# Mutating a nanobody against a plant protein phosphatase

The target was a protein phosphatase from a flowering plant (Mesangiospermae), or possibly one domain of it. The binding site comprised two helical stretches and the loop between them, where small hydrophobic side chains lay among charged ones. Every effect on binding described here, like every structure, was computed rather than measured.

Target sequence: MFNSNQALHVANIGDSGFIVIRNGAVYDKSSPGSHKFNYPCRIKRGDDPSKFVVVYRIDLDDGDVIVTATDGLFDNLYNREIASVVFKSLQANLKPEEIAAVLAVRAQEVGKSETGWSPFADAVQAAGYVGYTGGKLDDVTVIVSLVQKFSK

Starting nanobody sequence: QVQLQESGGGLVQAGGSLRLSCAASGTVSDSDLSGWYRQAPGKERELVAGIISEEVYFYADSVKGRFTISRDNAKNTVYLQMNSLKPEDTAVYYCAVLEIFAPSDSEDSTYWGQGTQVTVSS

The two are predicted to dock like this:
């Protein structure tokens, strides 16, 4: 649950990541200050900030969806695909845990494939392995959180 | 495009069973979400059960243990076996196919049947 007047504070450690989805699209981070670090506020109110690897502050709206996952998701599904699946799943009235299962199944299918496009294949090609295709088979952990505002 | 036809609805006494069928015309991928929704008078349409790739199954809490969704790919048909029916299960039941992984326009990716009435008498 999130207070409508507060932002999400994220400490990102290791190989996990997140995206925020708004209206079926990945939420644009910011054009003039495309910096992802939290500014200014909650570091002083959080736990020991010297232990955080990377800290983000993200202003949330009612109906935003946060997808938190290990690289097993993000290596296999593009952010736009994740946003599309979340949007369609919400229209189908799936609950957050069911959406997480859908994303995990798809990520595993792509991860088993030796053909097709993936973020992992893009990275491998960018590293010089031209023509590389397919996904990256890996453990997949996905958490889906739906932002709700409460009336007072 | 996919066209869906439900069958198997009707009147049944409480405690009884029904099996709904949803025959699809056109191509339905194993990766599509095939589901059953229901809408009682004055209520919103709700997901009752869904299936993807015979690996992921969804059930509304109100039907867990009583309803079973299954697919016969050879017949291009999805079934909902409804056991231990209660008057609260009375609704129009809709079959749906959602192409949730398709690269096309997401808002055109859902196909619905016309609905079949299920009435459970006490």
């Amino acid at each position: 649950m999130f207070n409508s007047n507060q932002a999400l504070h994220v400490a990102n450690i290791g190989d996990s990541g997140f995206i925020v989805i708004r209206n079926g699209a990945v939420y644009d981070k910011s054009s003039p200050g495309s910096h992802k670090f939290n500014y200014p506020c909650r570091i002083k109110r959080g736990d020991d900030p010297s232990k955080f690897v990377v800290v983000y502050r993200i202003d949330l709206d009612d109906g935003d969806v946060i997808v938190t996952a290990t690289d097993g998701l993000f290596d296999n599904l593009y952010n736009r695909e994740i946003a599309s699946v979340v949007f369609k799943s919400l229209q189908a009235n799936l609950k957050p845990e069911e959406i997480a299962a859908v994303l995990a199944v798809r990520a595993q299918e792509v991860g088993k494939s030796e053909t097709g496009w993936s973020p992992f294949a893009d990275a491998v090609q960018a590293a010089g392995y031209v023509g590389y295709t397919g996904g990256k088979l890996d453990d997949v952990t996905v958490i889906v959180s739906l932002v709700q505002k409460f009336s007072k | 495009q996919v066209q869906l036809q439900e069958s198997g609805g009707g009147l049944v006494q409480a405690g009884g069973s029904l099996r709904l069928s949803c025959a699809a015309s056109g191509t339905v991928s194993d990766s599509d979400l095939s589901g059953w929704y229901r809408q009682a008078p004055g209520k919103e349409r709700e997901l009752v059960a869904g299936i993807i790739s015979e690996e992921v199954y969804f059930y509304a809490d109100s039907v867990k243990g009583r309803f079973t969704i299954s697919r016969d790919n050879a017949k291009n048909t999805v079934y909902l076996q409804m056991n231990s029916l209660k008057p609260e299960d009375t609704a129009v039941y809709y079959c749906a196919v959602l192409e949730i992984f398709a690269p096309s326009d997401s808002e055109d990716s859902t196909y619905w049947g016309q609905g079949t009435q299920v009435t459970v008498s006490s």

Residues are numbered sequentially along each chain, not by an antibody scheme. In the starting model, the nanobody's CDR2 lay along the second helix, with S53 hydrogen-bonded to target E109, V56 against target V105, and F58 against target E98 and V102. CDR3 spanned both helices: F101 touched target V85, V102 and R106, while its neighbours gathered around target K88. The connecting loop met L33 of CDR1 and R45 of the framework. Each trial was compared with the baseline, meaning the best design up to that point.

1. S104H, in CDR3, was predicted to leave affinity about the same. Serine only grazed target K88, and the larger histidine did no more. A backbone hydrogen bond from nanobody R45 to target N93 disappeared without evident cost. The starting design remained the baseline.

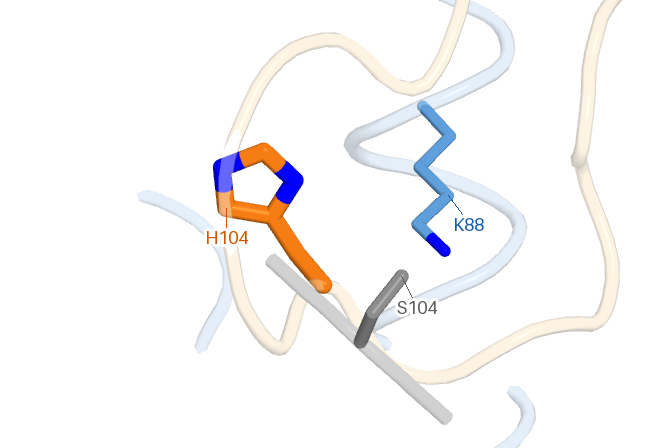
S104H near target K88, with the old binder laid onto the new pose, the old side chain in gray, the new one in orange and the target residue in blue. Throughout, dashed lines are the polar contacts of just the one model drawn; the text goes by what most predictions agree on, which may be fewer bonds.

2. E99R, also in CDR3, made no appreciable difference to predicted binding and was dropped. Both residues hydrogen-bonded to target K88 through the backbone, which may explain why reversing the side chain's charge mattered so little. Nanobody I100 also picked up a contact with target V85.

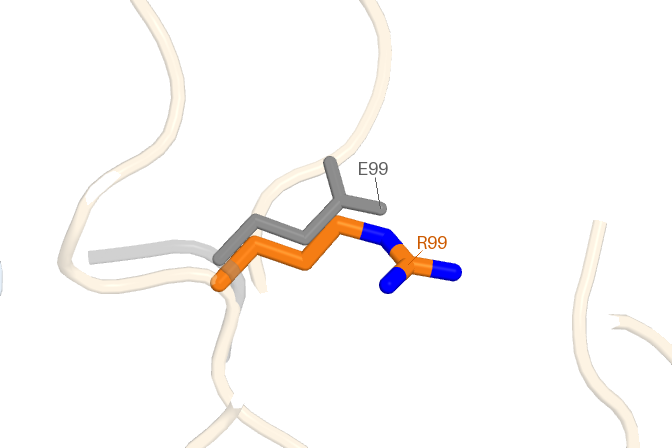
E99R, with no target residue close enough to be drawn.

3. T110Q, late in CDR3, gave a predicted gain and entered the baseline. Threonine had made no consistent contact, whereas the longer glutamine just reached target K88, Q91 and A92. Meanwhile, nanobody E99 lost its backbone hydrogen bond to target K88. Such faint new contacts do not clearly account for the gain.

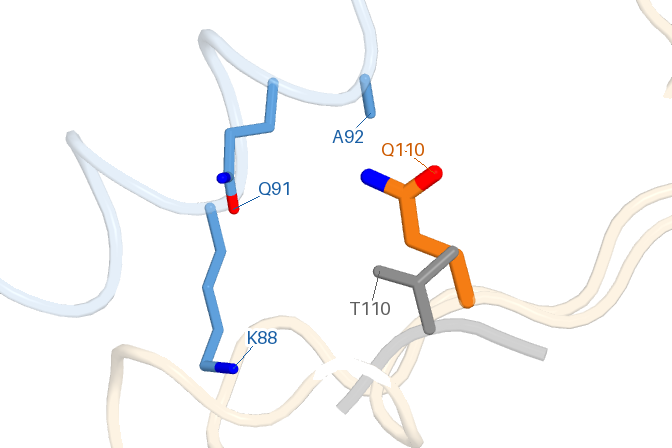
T110Q with target K88, Q91 and A92.

4. S53I, in CDR2, was predicted to bind about as well as the baseline, so serine stayed. Isoleucine gave up the hydrogen bond to target E109 and rested against target V105 instead, perhaps an even trade of polar for nonpolar contact. Elsewhere, nanobody L33 gained contact with target L94, and nanobody S109 lost contact with target K88.

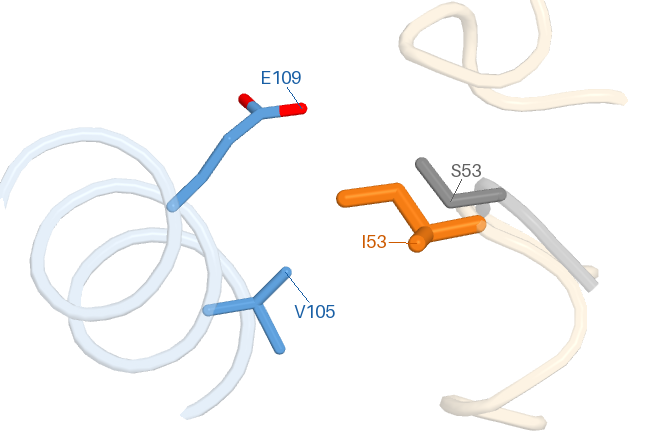
S53I with target V105 and E109.

5. V56L, in CDR2, was expected to enhance affinity and was carried forward. Valine had touched only target V105, while leucine, one carbon longer, covered target A101, V102 and V105. Fuller burial of this hydrophobic patch was the likely benefit. The surroundings also shifted: nanobody Y37 and F58 gained contacts with target N93 and L94, respectively, while nanobody R45, F58 and I100 lost theirs with target N93, A101 and V102.

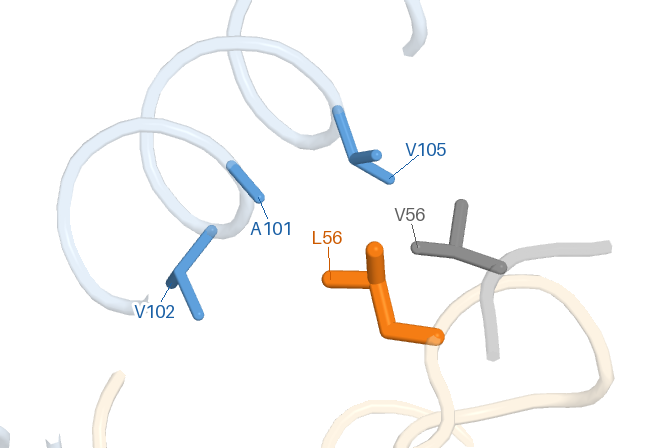
V56L with target A101, V102 and V105.

6. I100D, in CDR3, caused a large predicted loss and was rejected. Isoleucine had lain against target V85. Aspartate instead touched target K88 and made a backbone hydrogen bond to it, but nanobody A102 and P103 both lost their own backbone bonds to that lysine. A carboxylate is costly to strip of water, so placing one in partly hydrophobic surroundings probably carried a penalty and unsettled the loop.

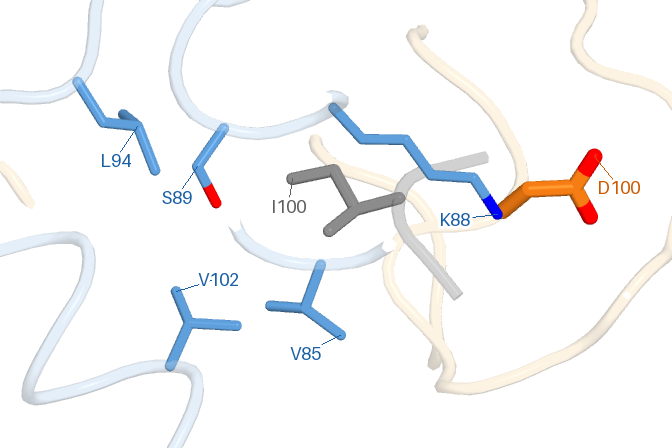
I100D with target V85, K88, S89, L94 and V102.

7. L56I was predicted to bind worse, and leucine was retained. Isoleucine still touched target V102 and V105 but no longer reached A101, and nanobody Y37 lost contact with target N93. Since the two side chains are isomers, the result pointed to shape: branching next to the backbone seemed to suit this patch less well than branching farther out.

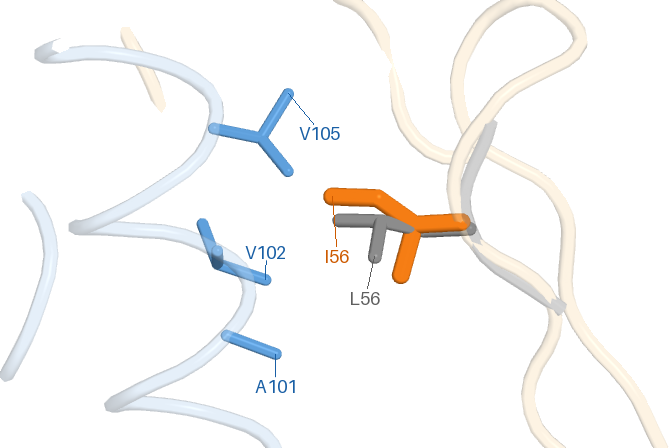
L56I with target A101, V102 and V105.

8. E99M was neutral for predicted affinity and was not kept. In this baseline the glutamate only brushed target K88, as did the methionine that replaced it. Removing the charge thus mattered no more than reversing it had, consistent with a side chain that contributed little to the interface.

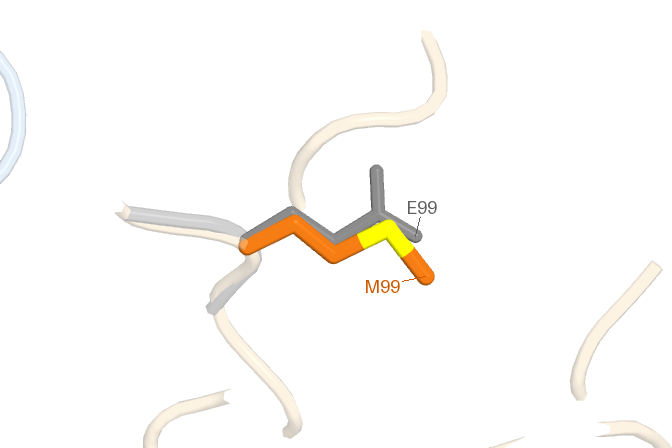
E99M, with no target residue near enough to show.

9. S53F was predicted to bind better and became part of the baseline. By this stage the serine had no stable contact with the target. Phenylalanine lay across target V102, V105, R106 and E109, and nanobody I52 also came against target V102. The broad ring could plausibly cover both valines and the aliphatic parts of the charged residues, whereas isoleucine, on an earlier baseline, had reached only V105. The gain came even though nanobody D30 now sat near the like charge of target E109.

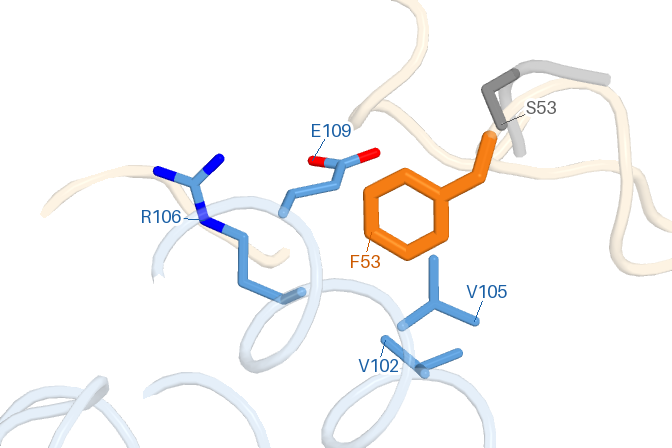
S53F with target V102, V105, R106 and E109.

10. L56V, a return to the starting residue, was expected to reduce affinity, and the baseline kept leucine. Contact with target A101, V102 and V105 shrank to a glancing touch on V105. Nanobody L33 and E55 also lost their respective contacts with target L94 and V105. Leucine's reach apparently still mattered with F53 on the same helix.

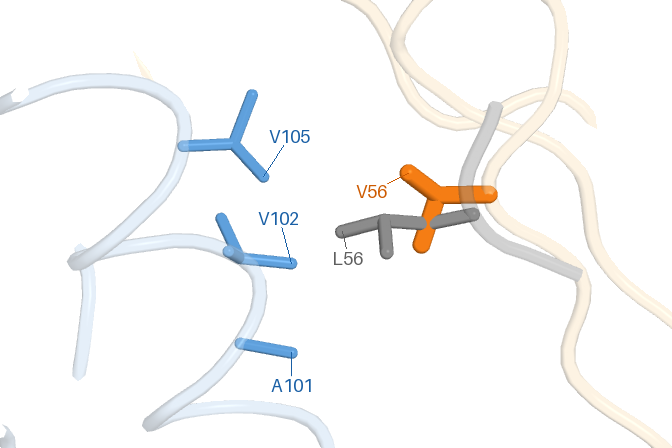
L56V with target A101, V102 and V105.

11. E55M, in CDR2, brought neither a predicted gain nor a loss, and glutamate stayed. It had rested against target V105, which methionine scarcely reached. Adding hydrophobic character beside the patch seemed to offer nothing when the new side chain did not settle onto it.

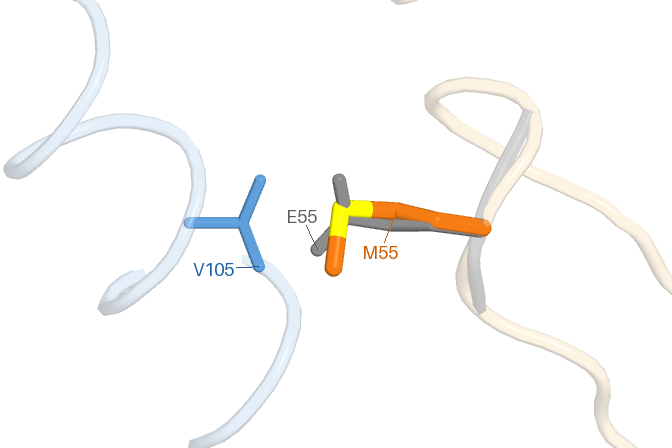
E55M with target V105.

12. A102V, in the nanobody's CDR3, left predicted binding essentially unchanged and was set aside. Valine leaned on target K88, but the backbone hydrogen bonds from nanobody positions 102 and 103 to that lysine were lost. In their place, nanobody S104 formed hydrogen bonds with target G24 and S84, and nanobody I100 touched target V85. These changes may have offset one another.

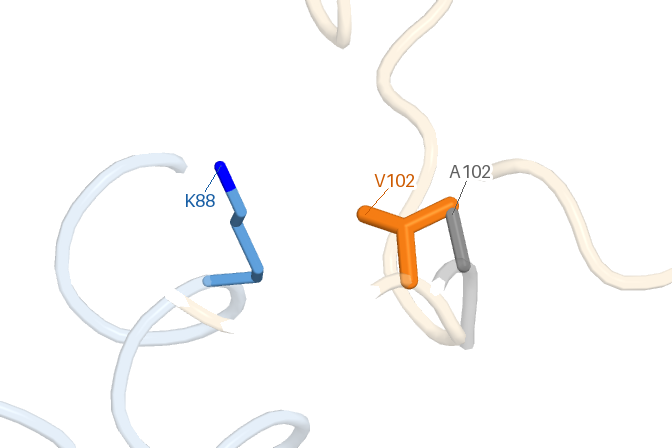
A102V with target K88.

13. E99D had little effect on expected affinity, and the baseline stood. The shorter acid, like glutamate, made only marginal contact with target K88. Farther along the loop, the backbone hydrogen bond of nanobody A102 moved from target K88 to S84, nanobody S104 also bonded to that serine, and nanobody I100 met target V102. CDR3 appeared to have several arrangements of similar merit.

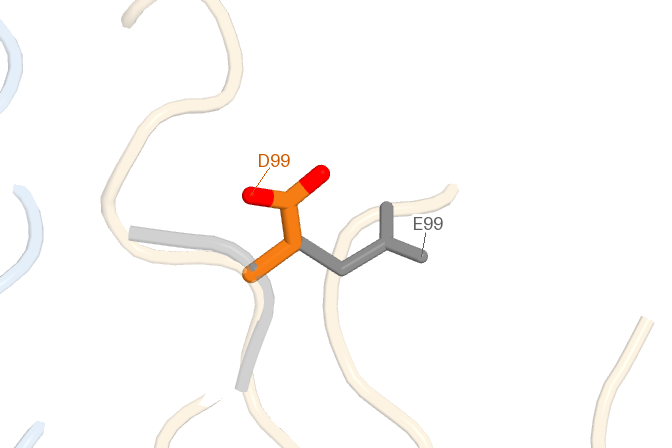
E99D, with no target residue within drawing distance.

14. I100L was predicted to bind much like the baseline and was not adopted. Isoleucine lay against target K88 in this model, and leucine did the same, although nanobody P103 lost its backbone hydrogen bond to the lysine. Set beside I100D, the result suggested that hydrophobic character mattered more here than exact branching.

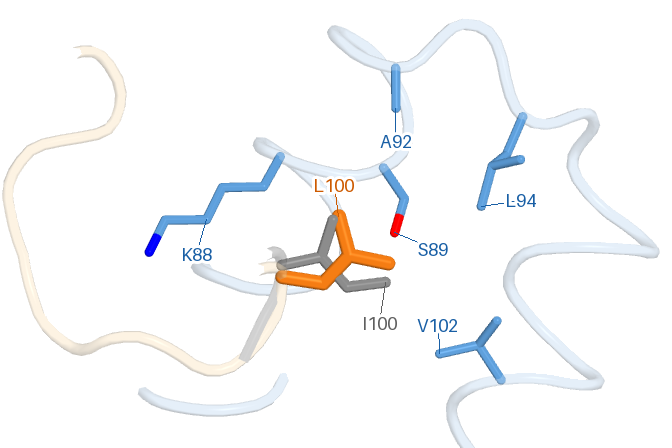
I100L with target K88, S89, A92, L94 and V102.

15. A102L produced no clear change in predicted affinity, so the nanobody kept its alanine. Leucine preserved the backbone hydrogen bond to target K88 and added no new contact. As with valine, extra bulk at this position seemed to be tolerated without being useful.

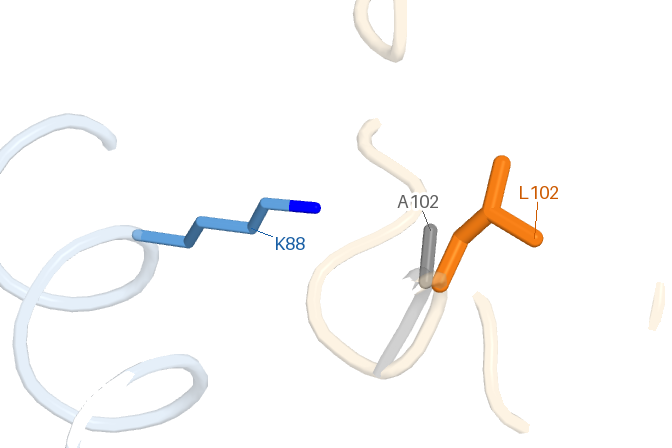
A102L with target K88.

The best design was S53F+V56L+T110Q, the baseline established in trial 9. It was predicted to bind far better than the starting nanobody, and its interface was modelled with confidence.

Final nanobody sequence: QVQLQESGGGLVQAGGSLRLSCAASGTVSDSDLSGWYRQAPGKERELVAGIIFEELYFYADSVKGRFTISRDNAKNTVYLQMNSLKPEDTAVYYCAVLEIFAPSDSEDSQYWGQGTQVTVSS

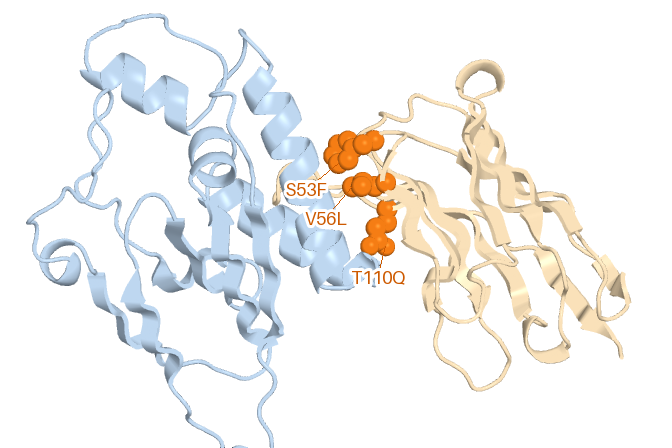
The whole final complex, with the target in pale blue, the nanobody in pale orange and the side chains of S53F+V56L+T110Q as orange spheres.

Taken together, the predictions favored a binder that covered the hydrophobic helical face formed by target A101, V102 and V105. CDR2 did this best with a broad aromatic ring at position 53 and leucine at position 56, supported by I52, E55 and F58. Around the target's loop, nanobody L33 touched L94, Y37 and L98 met target A92, and D61 formed a salt bridge with target K95, although none of these binder residues was varied.

In CDR3, the predictions favored an aliphatic side chain at position 100 and, for less clear reasons, glutamine over threonine at position 110. Nanobody F101, also never varied, bridged the two helices, while the backbone at positions 102 and 103 held target K88. The substitutions tried at nanobody positions 55, 99, 102 and 104 made little predicted difference. The choices to avoid, according to the models, were the β-branched valine and isoleucine at position 56 and, above all, aspartate at position 100.